Shaping a minibinder against a nucleoside 2-deoxyribosyltransferase

The binder covers a largely helical surface of a nucleoside 2-deoxyribosyltransferase from a marine sediment metagenome, where hydrophobic side chains lie among charged residues and loops. All structures and binding outcomes here come from computation, not experiment.

The target sequence, possibly one domain of the protein: MNIYLAGRFSTGHRLRVIRRQLEDLGHVVTSTWLDESSSLSFEKLTDDERRRFAARDLVDVRRSQILALDLLLPPSRGGCEVEFGFALSSPRYKTTYIVGAPRNIFHFLAAKTFGTWEELICHVKKQTLQRQQ

The starting binder, 82 residues with three helices: MSERELGEAFAEFFSEEELEAWLRNLPRFFRRLEEMLKRIEAISDPEERERLLSEYRSFRASMEILRALLRYMVEKIKRKRS

Co-folded model of the target and the binder:
């Protein structure tokens, strides 16, 4: 399955570990933002540059069947909510998951919330067997 | 990254028609958000109500950004082709 991992930039280390675990199970992680090499200059980006990065992330979400949003830490504003809403508003089926605690009432629109990444990985493993792929 | 390069990437992954379908679906999604707003407005505890209204406004603003971004992508795809 193609899976988009969403989260605040500071969770990148954790999500790169999760990506490896999902890839070991035969999944594809579409989140190219996890491979950004520059530390941060998001605060220094022009609005047009921010828009370009946001649009690129939406391409990655479009390519996925699952969006999993990491909320083990409070979200920073902006990108994650846009990506979450993009998945929820898709005219094509996309499954949205949350890991951690819903932080606002709209997070309860997700298909399922997990307390830990281990629970989500177990769930996706079960679904893969049931769905034939 | 140039705008043309970004438009070329968009065209590899999105059709103009697909993005426009997404844009046409957004009013339905906004109606779902309005239903949640009505539930927030019915909360009797004023502190909880105001907190959730703040969350609603923030999320709604993010969805307006999404709509603008989808329109931006359509425009870049069109310009790439013209």
């Amino acid at each position: 399955m193609n899976i988009y991992l969403a989260g605040r930039f500071s969770t990148g280390h954790r999500l790169r570990v999760i990506r490896r675990q999902l890839e070991d199970l035969g999944h594809v992680v579409t989140s190219t933002w996890l491979d950004e090499s520059s530390s941060l200059s998001f605060e220094k980006l022009t609005d047009d540059e921010r828009r370009r990065f946001a649009a690129r992330d939406l391409v990655d979400v479009r390519r996925s069947q699952i969006l999993a949003l990491d909320l083990l830490l409070p979200p920073s504003r902006g990108g994650c909510e846009v990506e979450f809403g993009f998945a929820l508003s898709s005219p094509r089926y996309k499954t949205t998951y949350i890991v951690g605690a819903p932080r606002n009432i709209f997070h309860f629109l997700a298909a399922k919330t997990f307390g830990t990444w281990e629970e989500l990985i177990c769930h996706v493993k079960k679904q893969t067997l049931q769905r034939q792929q | 990254m140039s705008e043309r390069e970004l438009g070329e990437a968009f065209a590899e992954f999105f059709s103009e028609e697909e993005l426009e379908a997404w844009l046409r679906n957004l009013p339905r999604f906004f109606r779902r958000l309005e239903e949640m707003l009505k539930r927030i407005e019915a909360i009797s505890d004023p502190e909880e109500r105001e907190r959730l209204l703040s969350e609603y406004r923030s999320f709604r603003a993010s969805m307006e950004i999404l709509r603008a971004l989808l329109r931006y992508m359509v425009e870049k795809i069109k310009r790439k082709r013209s």

Each step alters the current lead, initially this starting design. Changes always refer to binder residues.

Step 1. F14Y/M63L alters a loop phenylalanine resting on target L58, V59, R62 and F86, and a methionine lying over target G85. Next to the starting design, the variant is predicted to bind far worse. No reliable pose emerges. A hydroxyl may suit the greasy patch poorly, or branched leucine may fit badly over the glycine.

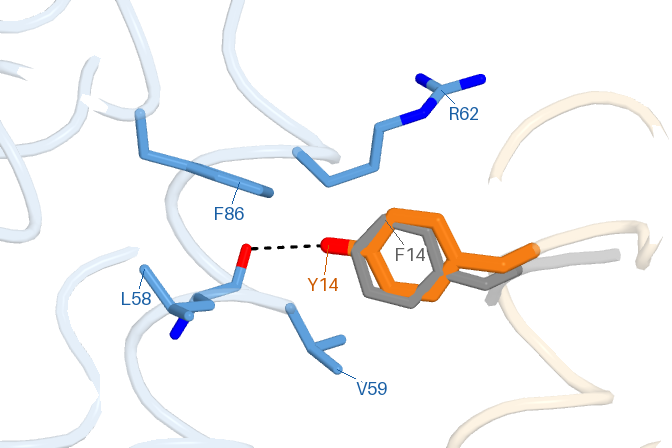
F14Y beside target L58, V59, R62 and F86, with the old side chain gray, the new one orange and target residues blue. Here and below, any dashes link polar atoms that lie close in one sampled model; the text counts only contacts that most of the models share.

Step 2. L6V/F13M changes two residues of the first helix: L6 touches target R52, and F13 touches target V59 and R63. The pair greatly stabilizes the modelled complex and becomes the current lead. V6 makes no lasting contact, while M13 lies against target A55 and V59 and hydrogen-bonds through its backbone to target R62. Flexible methionine may let the helix settle better, though neither change is tested alone.

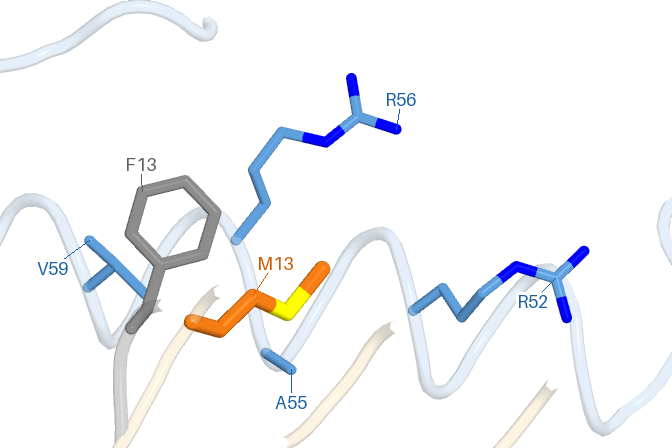
F13M near target R52, A55, R56 and V59, with the old binder laid onto the new pose.

Step 3. P27N replaces a proline in the second helix that has no persistent target contact. Relative to the current lead, it is predicted to bind better, and it is carried forward. N27 also stays clear of the target, but binder W22 regains a hydrogen bond to target S89 lost in step 2, and binder L26 now touches that serine. Removing proline plausibly relaxes the helix that presents both.

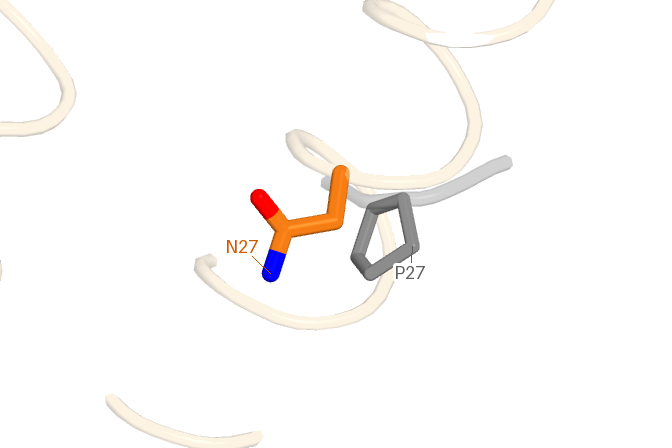
P27N, with no target residue close enough to be drawn.

Step 4. W22S removes a tryptophan that touches target R62, F86, S89, S90, P91 and K94, hydrogen-bonding to S89 and the F86 backbone. The variant is expected to bind worse than the current lead. Serine only grazes target F86 and P91, and binder N25 and L26 lose contacts with target S89. The broad indole ring appears to anchor this region.

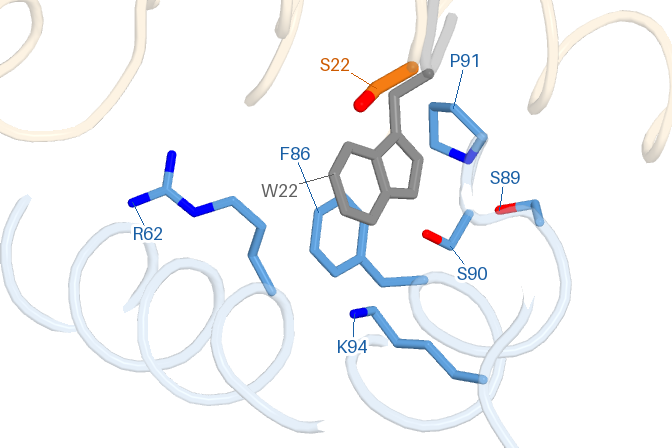
W22S among target R62, F86, S89, S90, P91 and K94.

Step 5. L52F/L69E changes two leucines of the third helix, the first against target I105, the second against target R51 and A54. Together they destabilize the predicted complex. F52 keeps its partner, but E69 merely brushes target A54, L58 and V82, and binder Y72 loses its hydrogen bond to target D48. A charge on that nonpolar patch is the likelier cause.

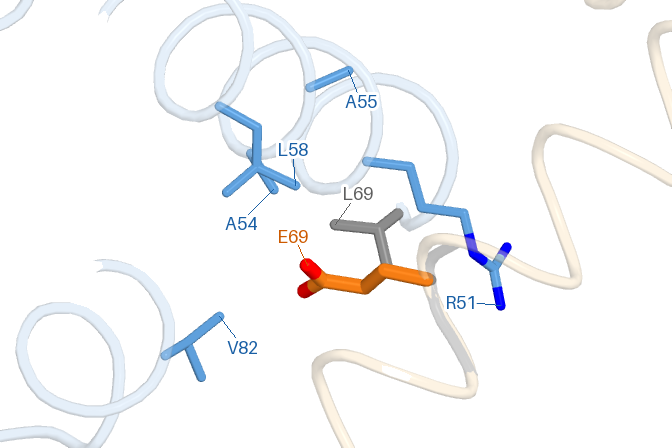
L69E near target R51, A54, A55, L58 and V82.

Step 6. A9L/R32Q alters an alanine with no regular contact and an arginine that skims target L109. Predicted binding is about the same as for the current lead, which is retained. L9 reaches target R52, while Q32 has no stable partner. These peripheral contacts seem to matter little, unless their effects cancel.

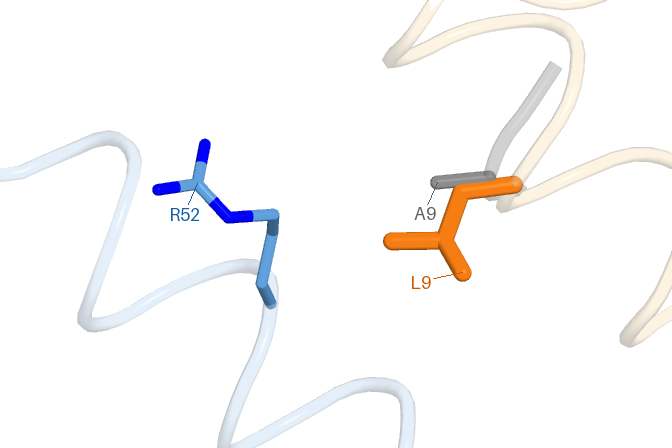
A9L beside target R52.

Step 7. Y56T/L69F replaces a tyrosine on target F106 and the leucine on target R51 and A54. The variant is modelled as a weaker binder than the current lead. T56 still touches target F106, while F69 meets target R51, A55 and L58. Binder M13 loses target A55, and binder E3 approaches the like-charged target D48, suggesting that the larger ring displaces the first helix.

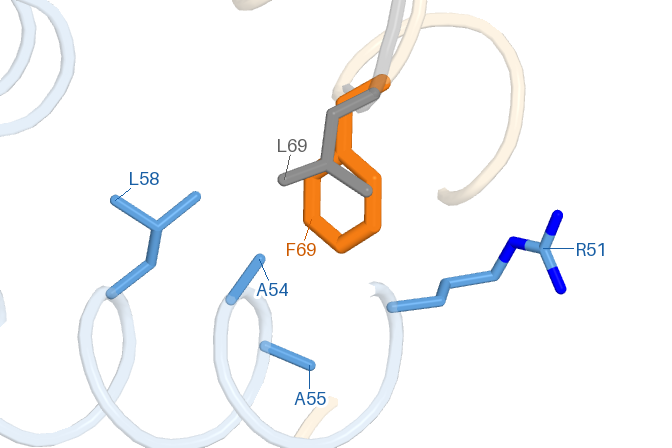
L69F near target R51, A54, A55 and L58.

Step 8. Y56T/R57Y pairs the same change over target F106 with one at an arginine lacking any consistent contact. The computed complex is essentially unchanged in stability, and the lead stays. T56 holds its contact and Y57 gains none, which points to L69F as the liability in step 7.

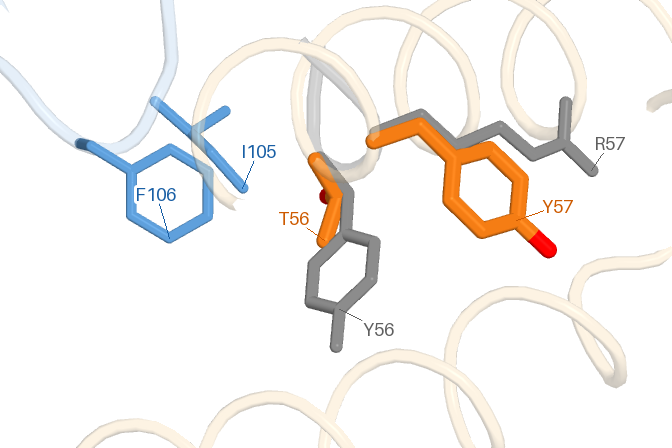
Y56T/R57Y near target I105 and F106.

Step 9. L33R/Y72F changes a leucine on target F106 and a tyrosine that leans on target R51 and hydrogen-bonds to target D48. Relative to the current lead, predicted binding is about the same, so neither change is kept. R33 touches target L109 instead, and binder F29 now covers target F106, perhaps compensating. F72 retains target R51, and the lost hydrogen bond appears dispensable here.

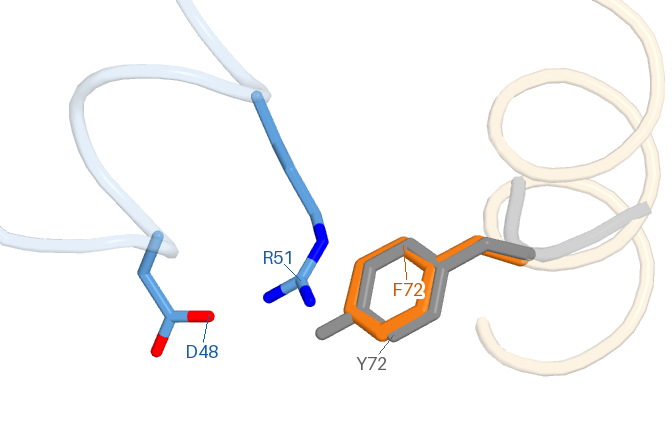
Y72F beside target D48 and R51.

Step 10. L26F/Y72L alters the leucine on target S89 and the tyrosine on target D48 and R51. The variant is predicted to bind far worse than the current lead. It yields no dependable pose from which to read contacts. Crowding at position 26 and loss of the ring at 72 are both possible causes.

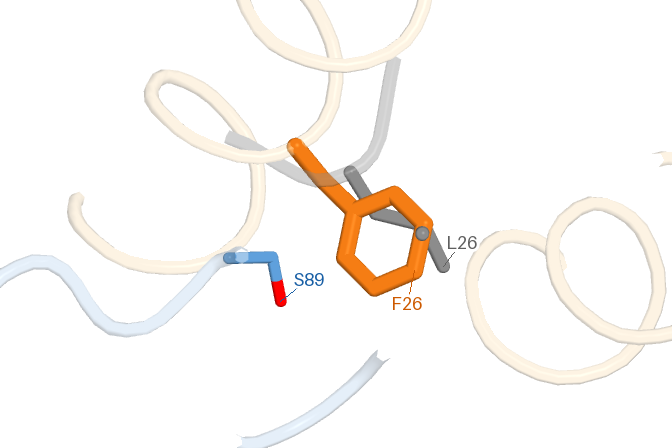
L26F beside target S89.

Step 11. L26V/L66S shrinks two leucines, one on target S89 and the other on target V82 and F86. The pair severely destabilizes the modelled complex. The binder has no well-defined placement. Small, polar serine would leave a central hydrophobic patch uncovered, although valine may share the blame.

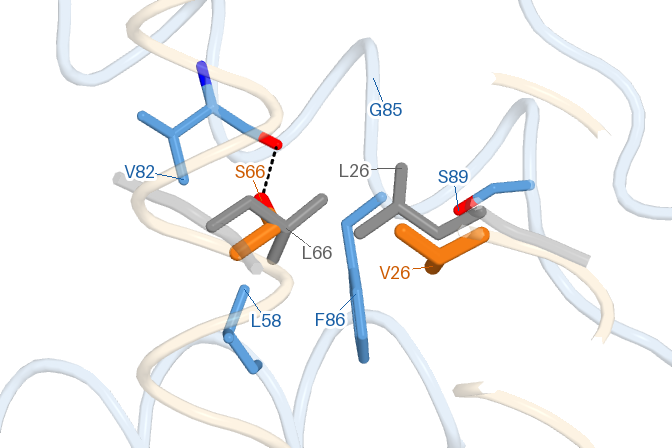
L26V/L66S near target L58, V82, G85, F86 and S89.

Step 12. E55Q/L66M changes a glutamate that touches target N104 and hydrogen-bonds to the target I105 backbone, along with the leucine on target V82 and F86. The variant is expected to bind less well than the current lead. Both new residues keep those contacts, which therefore do not explain the decline, though binder W22 and L26 no longer pack against target S89.

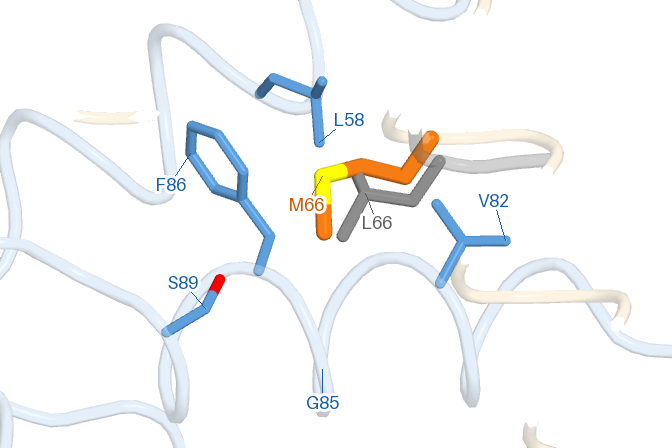
L66M near target L58, V82, G85, F86 and S89.

Step 13. M63Y/L66H places rings where methionine covers target G85 and leucine meets target V82 and F86. Next to the current lead, predicted binding is far weaker. No convincing pose is found. The helices probably approach too closely here for a bulky tyrosine, and polar histidine may be a poor substitute for leucine.

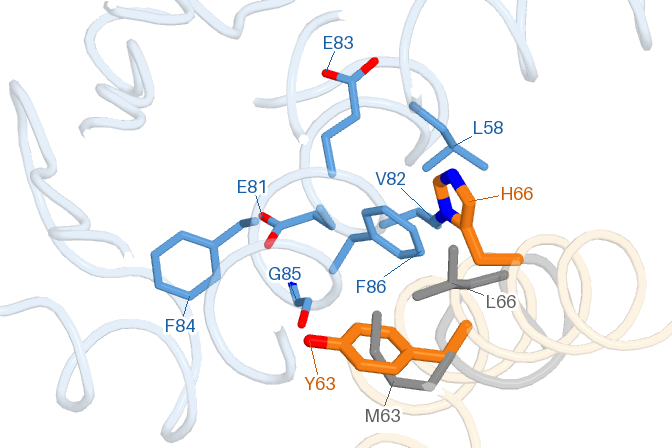
M63Y/L66H near target L58, E81, V82, F84, G85 and F86.

Step 14. L69F alone replaces the leucine on target R51 and A54. It greatly destabilizes the computed complex. The ring moves onto target A55 and L58, while binder M13 and F14 respectively lose those partners. With step 5, this suggests a site suited to a modest, nonpolar side chain. The contacts do not show why the penalty is milder alongside Y56T.

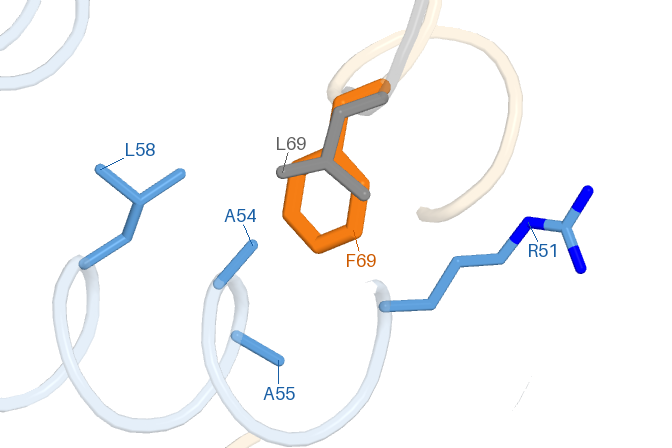
L69F beside target R51, A54, A55 and L58.

Step 15. L33Q/E55K changes the leucine on target F106 and the glutamate on target N104 and I105. Relative to the current lead, it is predicted to bind worse. Q33 keeps its contact, but K55 hydrogen-bonds to the backbone of target R103 instead of I105. Since position 33 tolerated arginine in step 9, charge reversal near the target's arginine is the more plausible cause.

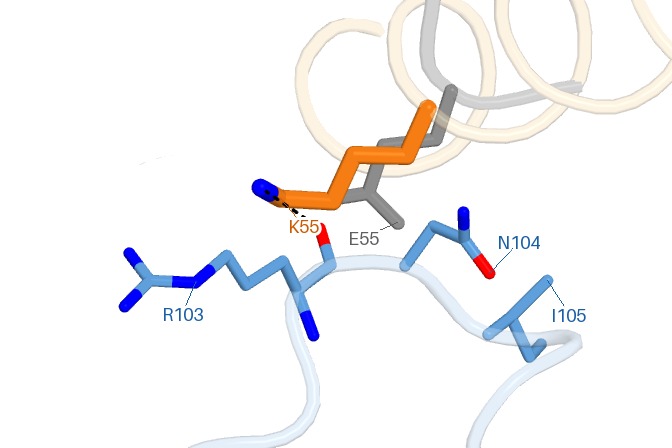
E55K near target R103, N104 and I105.

Step 16. E55D/Y72E shortens that glutamate on target N104 and I105 and replaces the tyrosine on target D48 and R51. The variant is modelled as binding worse than the current lead. D55 still touches target N104 but loses the backbone hydrogen bond, presumably for lack of reach. E72 forms a salt bridge with target R51, yet puts an acid near target D48. Either change could be responsible.

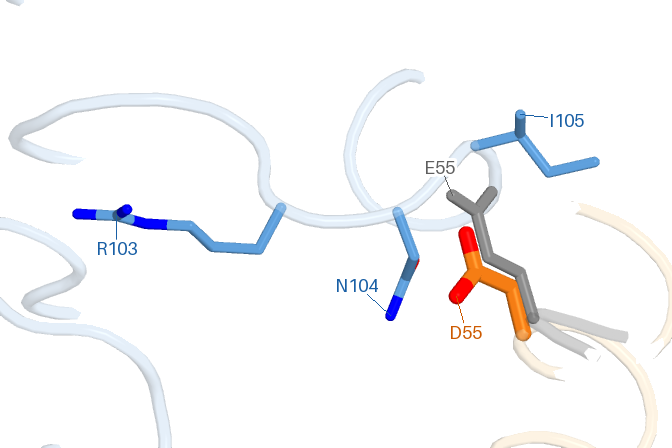
E55D near target R103, N104 and I105.

Step 17. Y56T alone replaces the tyrosine on target F106. It leaves the predicted complex about as stable as before and is not adopted. Threonine maintains the contact, as in steps 7 and 8, so a ring seems unnecessary here.

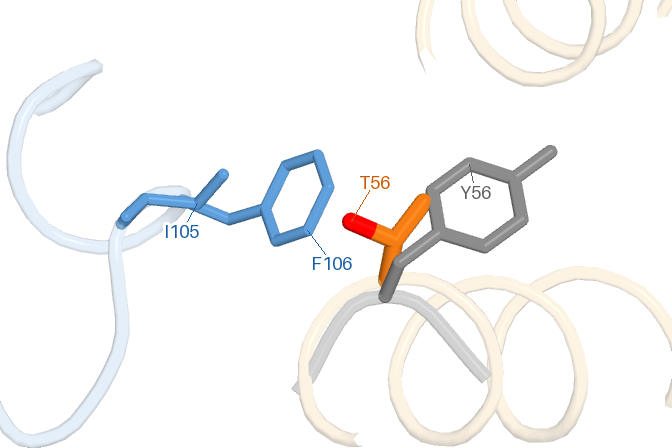
Y56T beside target I105 and F106.

The best design is the lead from step 3, carrying L6V/F13M/P27N. It has a confidently modelled interface and is predicted to bind far better than the start.

Its sequence: MSEREVGEAFAEMFSEEELEAWLRNLNRFFRRLEEMLKRIEAISDPEERERLLSEYRSFRASMEILRALLRYMVEKIKRKRS

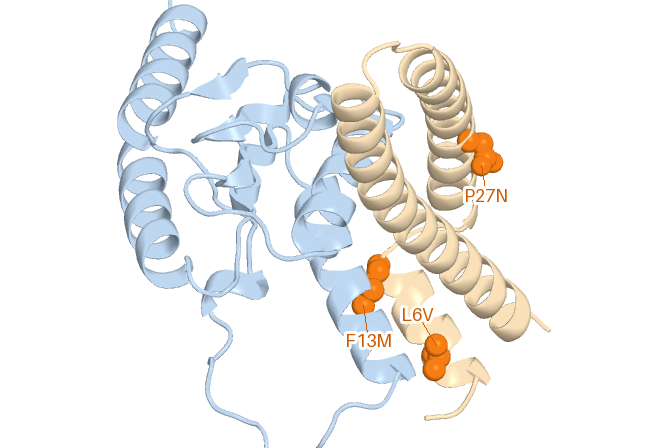
The final complex, with the target pale blue, the binder pale orange and side chains that differ from the start as orange spheres.

The predictions favor a binder that covers target L58, V59, V82, G85 and F86 with closely fitting nonpolar side chains. Single changes support tryptophan at binder position 22, spanning target F86 and the adjoining loop, leucine at 69, against target R51 and A54, and a second helix free of proline at 27. Paired changes give less certain support for methionine at 13 alongside valine at 6, for keeping F14, L26, M63 and L66, and for glutamate at 55 reaching the target I105 backbone.

Binder positions 9, 32, 33, 56 and 57 look more permissive, and phenylalanine can apparently stand in at 72. The models argue against shrinking W22, adding bulk or charge at 69, and placing polar or aromatic residues at 63 and 66. An added contact or salt bridge does not by itself signal stronger predicted binding.